# Designing an antibody Fv against a Phytophthora kernoviae UPF0029 domain-containing protein

Target sequence: MAIIRRSGVKLGPGGLIRAYGAAAQEVLEQAEIIDKVPTQFLRVRTSFSYVDVVKRACEHFTAEFVSQEFTQDATFTLSVPVHNTTQFVDFVKTKSSGRVEVEEL

Starting design, with each chain numbered sequentially: VH: QVQLQQSGAELVRAGSSVKMSCKASGYTFTLEYFNWVKQRPGQGLEWIGYIVPQSGYTSYNEKFKGKTTLTVDRSSSTAYMQLRSLTSEDAAVYFCARNVIGFGRSSYYEETSWGQGTTLTVSS VL: DIQMTQTTSSLSASLGDRVTISCRASQDIFNDLNWYQQKPDGTVKLLIYYAKRLESGVPSRFSGSGSGTDYSLTISNLEHEDIATYFCQQDLDGVYTFGGGTKLEIK

Here is the predicted structure of the unmutated complex.
Amino acid sequence: MAIIRRSGVKLGPGGLIRAYGAAAQEVLEQAEIIDKVPTQFLRVRTSFSYVDVVKRACEHFTAEFVSQEFTQDATFTLSVPVHNTTQFVDFVKTKSSGRVEVEEL
Amino acid sequence: QVQLQQSGAELVRAGSSVKMSCKASGYTFTLEYFNWVKQRPGQGLEWIGYIVPQSGYTSYNEKFKGKTTLTVDRSSSTAYMQLRSLTSEDAAVYFCARNVIGFGRSSYYEETSWGQGTTLTVSS
Amino acid sequence: DIQMTQTTSSLSASLGDRVTISCRASQDIFNDLNWYQQKPDGTVKLLIYYAKRLESGVPSRFSGSGSGTDYSLTISNLEHEDIATYFCQQDLDGVYTFGGGTKLEIK
């Protein structure tokens, strides 16, 4: 069974409440697909000015936010489908002029 | 829902400094930016810079480096902008705009709110 | 720095009209383009983000289009409340710049 996973969707205040409920329902409907898609972890580090590039990349390439750390810069641990990893890296590098750093874990 | 309250109008002598504030109320999310924007009378909007309260990280428009200092008091959710060495070119309305992002695993929440503006008049 | 140009500084239209406001970036900004409305009383709100996405609570008669360097805001079925100045703004490179604004008046 194949279900298209939505990732990185921007929501408004009321949409946040519904999205958490809808996300739980959607996760149940997509559980088989996600468990079967090979993923790998990427560590992404960037200045706060390029966080939007990372959000867009997660939307485009079905990456998930595993964790975040905000210090002198923004560090994300992402779970990215293996078949999307090259495109993900190309996207963030191109749109940030190389300012987003990516490390495969 | 986030609401921003900016400090009141200022009349300040040329050559001196002024510090204005922007207080946020409502939810706190994992990532927060306070942006500052200048608008001279009859003119467009000009971005000054932002501060990230969690880390104190700041980013400035090069034009405003040396003119401005952005700070934040996390305990009161209040951002501050100081302008120094005031001239008539600094007379403007100054807006704060707050962008907040909450990260879920498969989604994120994002909201942008604008303050009402603080009018600065500079006397000779 | 990325410069944003709105060549039309003001326009007039009638209630119910469709208007299009143009914005050009000095380089490709990959749809990292926002549209803001500033009402006559000075209040500012976000209308469109990421070039085409409607912000929550914004009427569907507002829409964004474009890509690369050329972007547009379209307002269909103009209403009295649409009297405002409209600004585009890029947010790609950490130096957020605005267009000069387009003032819309209703005849």

All structures and outcomes here are computed predictions, not measurements.

## 1. Light D32N

Q: Light D32 only grazes target R56. How does D32N change affinity?

A: It probably lowers it sharply. The mutant cannot be placed reliably on the target, a collapse that so faint a contact does not explain. The starting design remains the working design.

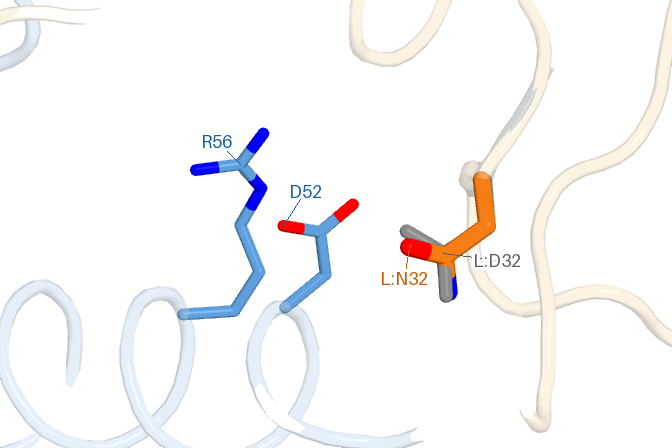
Light D32N laid onto the starting pose near target D52 and R56, with the old side chain gray, the new one orange and target residues blue. Throughout, dashed lines are the polar contacts of just the one model drawn; some don't hold up in repeat predictions, and the text doesn't count them.

## 2. Heavy Y33L

Q: Heavy Y33 lies against target F48 and hydrogen-bonds to its backbone. What would you expect Y33L to do to binding?

A: Probably weaken it greatly, and no dependable complex emerges. Leucine has neither the ring nor the hydroxyl, and either could be what F48 needs. Y33 stays.

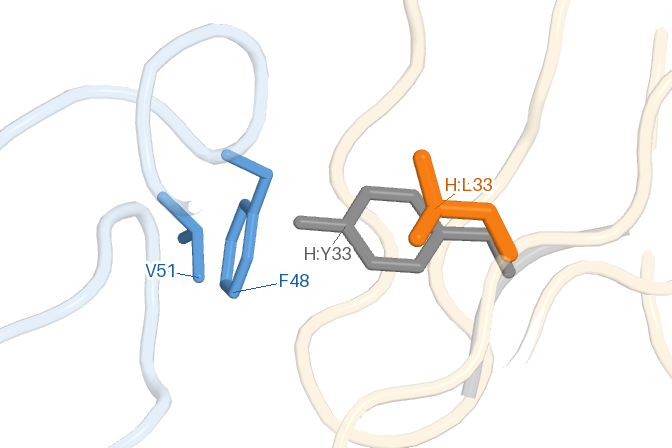
Heavy Y33L laid onto the starting pose near target F48 and V51.

## 3. Heavy F103H

Q: Heavy F103, in CDR-H3, nestles among target K55, F65, Q68, F70 and F76. Would F103H leave binding unaffected?

A: No, predicted binding drops steeply, with no convincing pose. A smaller, polar ring is probably a poor match for a site lined with phenylalanines. F103 stays.

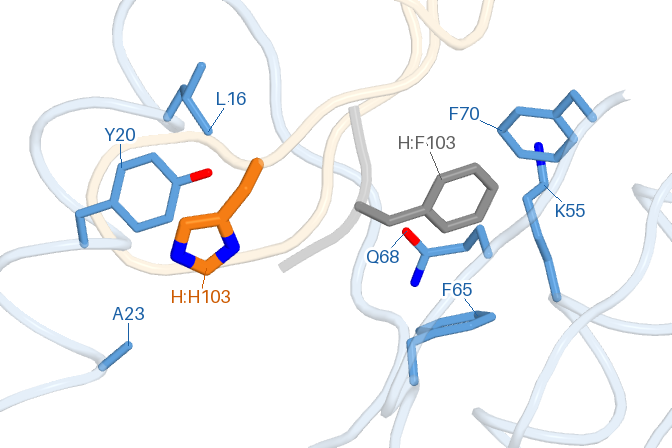
Heavy F103H laid onto the starting pose, with target residues including K55, F65, Q68 and F70.

## 4. Light R53D

Q: Light R53 forms a salt bridge with target E59. Is R53D worth pursuing?

A: No, it is predicted to bind far worse. The aspartate finds no lasting partner and the Fv moves. Putting a negative charge near E59 likely turns attraction into repulsion, so R53 stays.

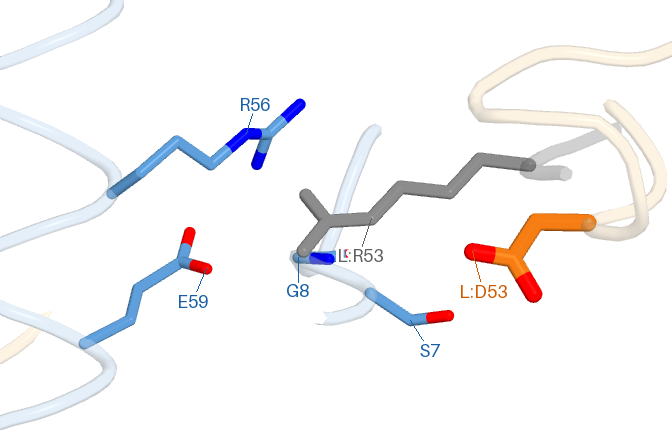
Light R53D near target R56 and E59.

## 5. Heavy N99R + heavy Y108F + light D93Y

Q: Heavy N99 has no stable contact. Heavy Y108 touches target G8, V9, K10, K55 and E59, with a hydrogen bond to E59 and backbone bonds to V9 and L11. The backbone of light D93 bonds to target Y50. Do these three replacements give the target a stronger partner?

A: Yes, a stronger one is predicted, and it becomes the working design. The Fv repositions, and heavy R99 forms a salt bridge with target D52, though it also nears the positive K55. Heavy F108 keeps only K55 and E59. Light Y93 rests against target Y50, V53 and K95 and bonds to the K95 backbone. The new charge pair and broader aromatic contact may both help, but this mutant cannot divide the credit.

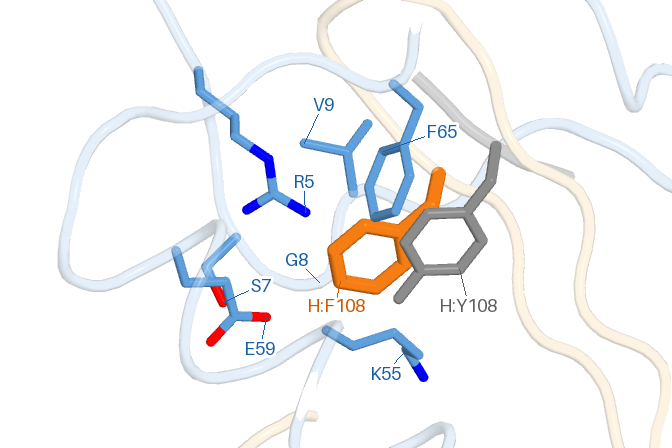
Heavy Y108F with target residues including G8, V9, K55 and E59.

## 6. Heavy G104T

Q: Heavy G104 brushes target F65. If the binder carried G104T, would binding get stronger?

A: Yes, it is expected to, and T104 joins the working design. The Fv shifts, but threonine also just brushes F65, so contacts do not explain the gain. Replacing a flexible glycine may steady the loop beside heavy F103.

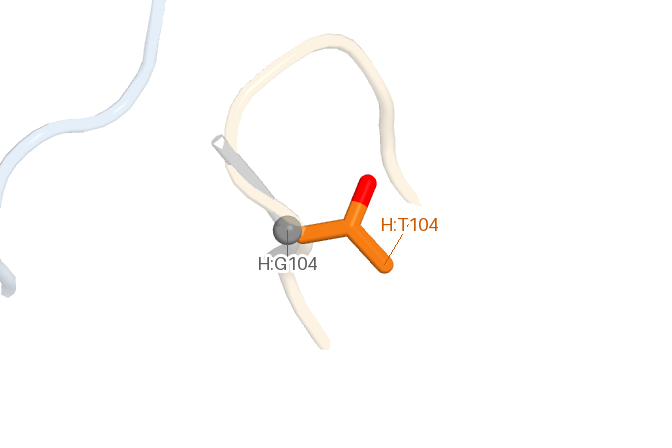
Heavy G104T, with no target residue near enough to draw.

## 7. Heavy I101L + heavy S107D + light D91E

Q: Heavy I101 leans on target K55, heavy S107 skims F65, and light D91 sits near the like-charged D52. How do these replacements change affinity?

A: They probably lower it, and none is kept. L101 only grazes target V51 and D52, while D107 and E91 behave like their predecessors. Target K55 gains a salt bridge with light D32 but loses its contacts with heavy residues 101, 103 and 110. That disruption may be the cost, though no single replacement can be blamed.

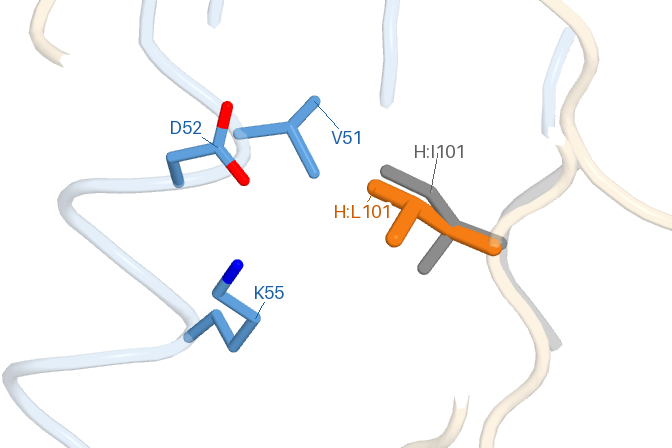
Heavy I101L near target V51, D52 and K55.

## 8. Heavy Y50R

Q: Heavy Y50 hydrogen-bonds to target S49. What should Y50R do to binding?

A: Probably weaken it greatly, so Y50 stays. Arginine keeps the bond, but the Fv moves, parting light Y50 from target E59 and light Y93 from V53. The tyrosine's shape may help seat the whole binder in a way that a flexible, charged side chain cannot.

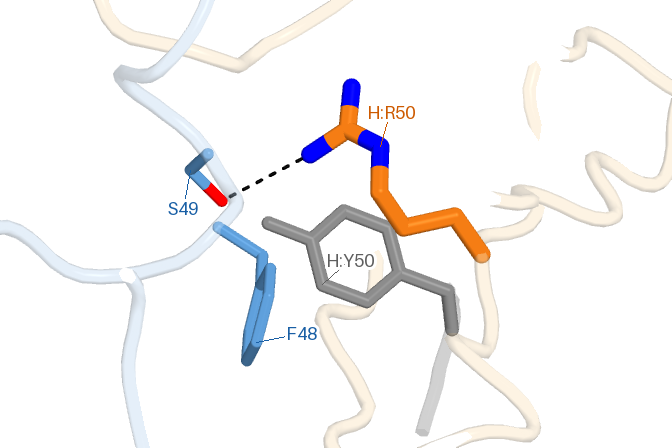
Heavy Y50R near target F48 and S49.

## 9. Heavy F108H

Q: Heavy F108 now rests on target K55. Would F108H leave binding unaffected?

A: No, modelled binding drops, and F108 stays. Histidine keeps K55 and adds a hydrogen bond to E59, while light F30 loses target R56. A nonpolar ring seems to serve better here than an extra polar bond.

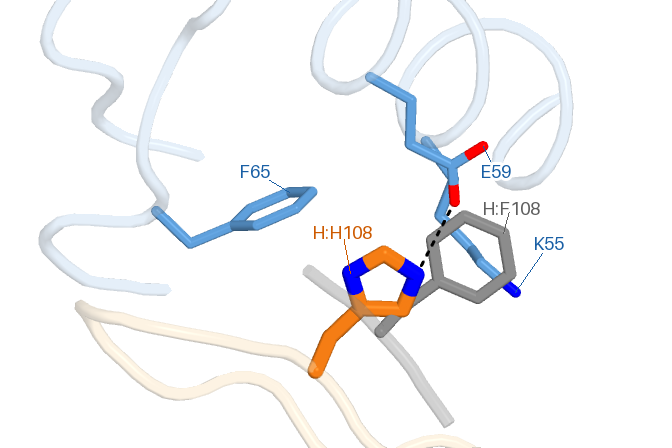
Heavy F108H near target K55, E59 and F65.

## 10. Light D32N

Q: In the working design, light D32 has a salt bridge with target R56 but also lies near the negative D52. Is D32N worth pursuing here?

A: Yes, it is predicted to bind better and is carried forward. N32 touches both residues only lightly. Heavy F108 gains target F65, light F30 gains F91, and light Y50 bonds to E59 as light R53 loses its bridge there. Relieving repulsion from D52 may outweigh the lost charge pairs. The same replacement hurt in mutant 1, so its value evidently depends on the surrounding sequence and pose.

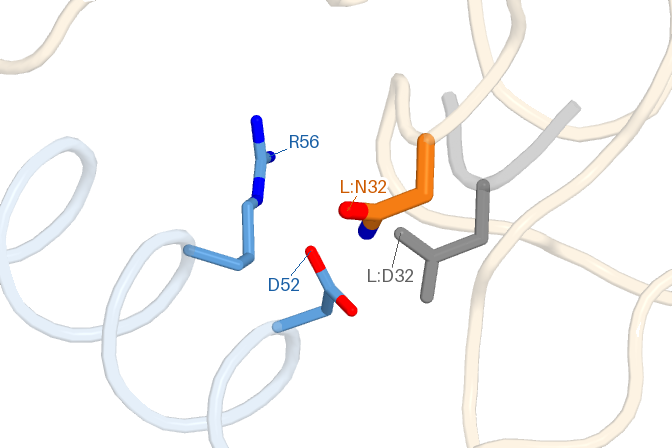
Light D32N near target D52 and R56.

## 11. Heavy R99M

Q: Heavy R99 pairs with target D52, close to K55. Does R99M give the target a stronger partner?

A: No, the prediction is a far weaker one, with no trustworthy pose. Methionine is long but uncharged, which suggests that the salt bridge matters much more than any repulsion from K55. R99 stays.

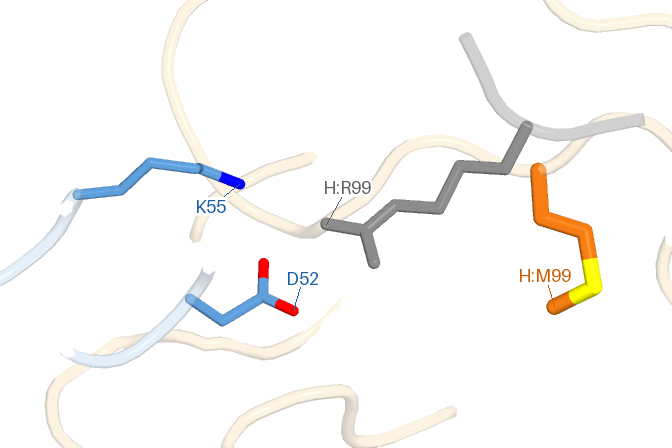
Heavy R99M laid onto the working design's pose near target D52 and K55.

## 12. Heavy Q54V

Q: Heavy Q54 makes glancing contact with target F70 and T71. Would binding get stronger with Q54V?

A: No, predicted binding stays about the same. Valine settles against target F48 and F70, but extra nonpolar contact here apparently adds little. Q54 stays.

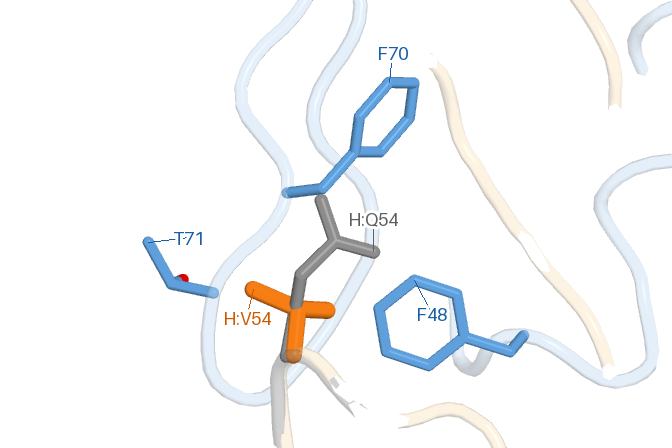
Heavy Q54V near target F48, F70 and T71.

## 13. Heavy F108Y + light N32D + light Y93H

Q: Heavy F108 touches target K55 and F65, light N32 skims D52 and R56, and light Y93 covers target Y50, V53 and K95. How do these replacements change affinity?

A: They probably lower it, and all are set aside. In a shifted pose, Y108 adds target K10 and a hydrogen bond to E59, and D32 bridges to R56 again. H93 keeps target Y50 and bonds to the K95 backbone but loses V53, while light F30 leaves R56 and F91. Undoing mutant 10 and shrinking the ring at 93 may each contribute, but their effects cannot be separated.

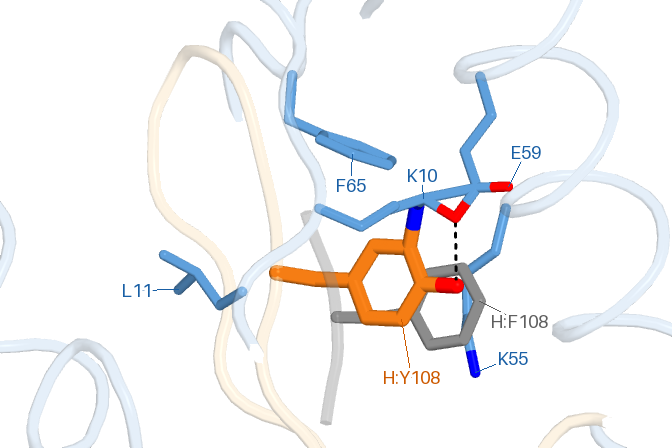
Heavy F108Y with target residues including K10, K55, E59 and F65.

## 14. Heavy S106T

Q: Heavy S106 has no persistent contact with the target. What would you expect from S106T?

A: Probably no real change in binding. Threonine reaches target E64, but a methyl group likely gains little against an acidic residue. S106 stays.

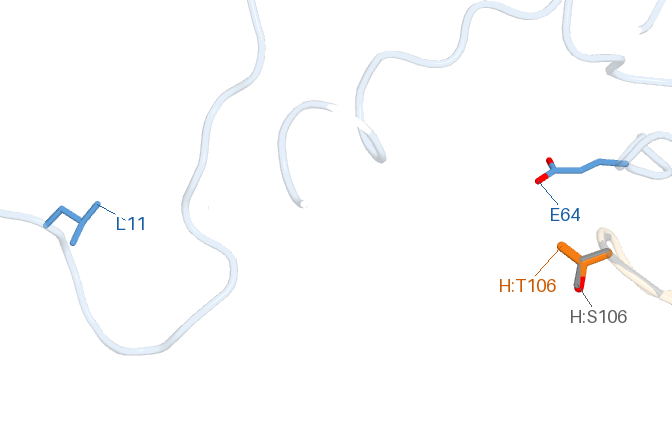
Heavy S106T near target L11 and E64.

## 15. Heavy Y109T

Q: Heavy Y109 now just brushes target P13. Would Y109T leave binding unaffected?

A: Yes, essentially unaffected in the prediction. Threonine makes no lasting contact, suggesting that the ring contributes little in this pose. The working design keeps Y109.

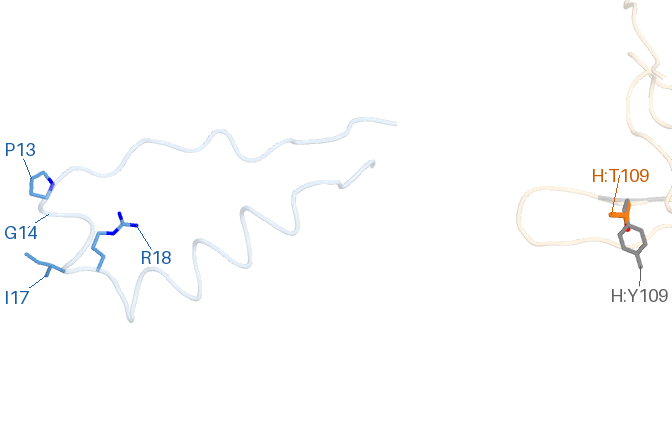
Heavy Y109T near target P13, G14, I17 and R18.

## What this target wants

The best design is mutant 10, carrying heavy N99R + G104T + Y108F and light D32N + D93Y. It has a confidently modelled interface and is predicted to bind far better than the starting design.

Final sequence: VH: QVQLQQSGAELVRAGSSVKMSCKASGYTFTLEYFNWVKQRPGQGLEWIGYIVPQSGYTSYNEKFKGKTTLTVDRSSSTAYMQLRSLTSEDAAVYFCARRVIGFTRSSFYEETSWGQGTTLTVSS VL: DIQMTQTTSSLSASLGDRVTISCRASQDIFNNLNWYQQKPDGTVKLLIYYAKRLESGVPSRFSGSGSGTDYSLTISNLEHEDIATYFCQQDLYGVYTFGGGTKLEIK

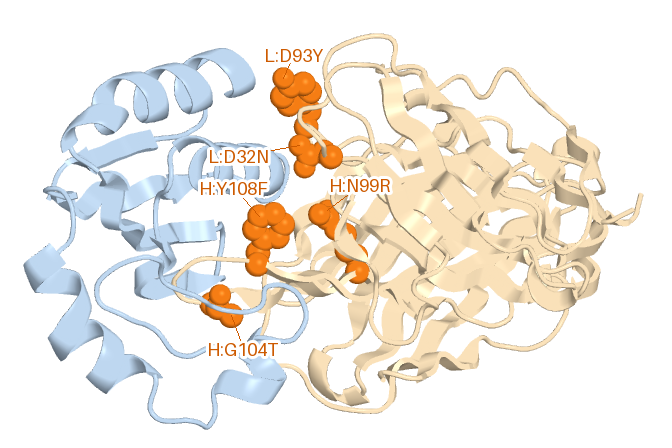
The final complex, with the target pale blue, the binder pale orange and side chains that differ from the start as orange spheres.

The predictions favor aromatic side chains at the core: phenylalanine at heavy 103 among target F65, F70 and F76, tyrosine at heavy 33 against F48, and tyrosine at heavy 50 near S49. At heavy 108, beside target K55 and F65, they prefer phenylalanine to histidine. Light Y93 adds a broad contact with target Y50, V53 and K95, though it is never tested alone.

Around target D52, they favor a positive arginine at heavy 99 and, once the earlier replacements are in place, a neutral asparagine at light 32. Threonine beats glycine at heavy 104, while heavy 54, 106 and 109 tolerate the replacements tried.

They argue against polar rings in the nonpolar sites, an acid at light 53 near target E59, and assuming that an added hydrogen bond or salt bridge must help. A replacement that fares poorly in one pose can be worth testing again in another.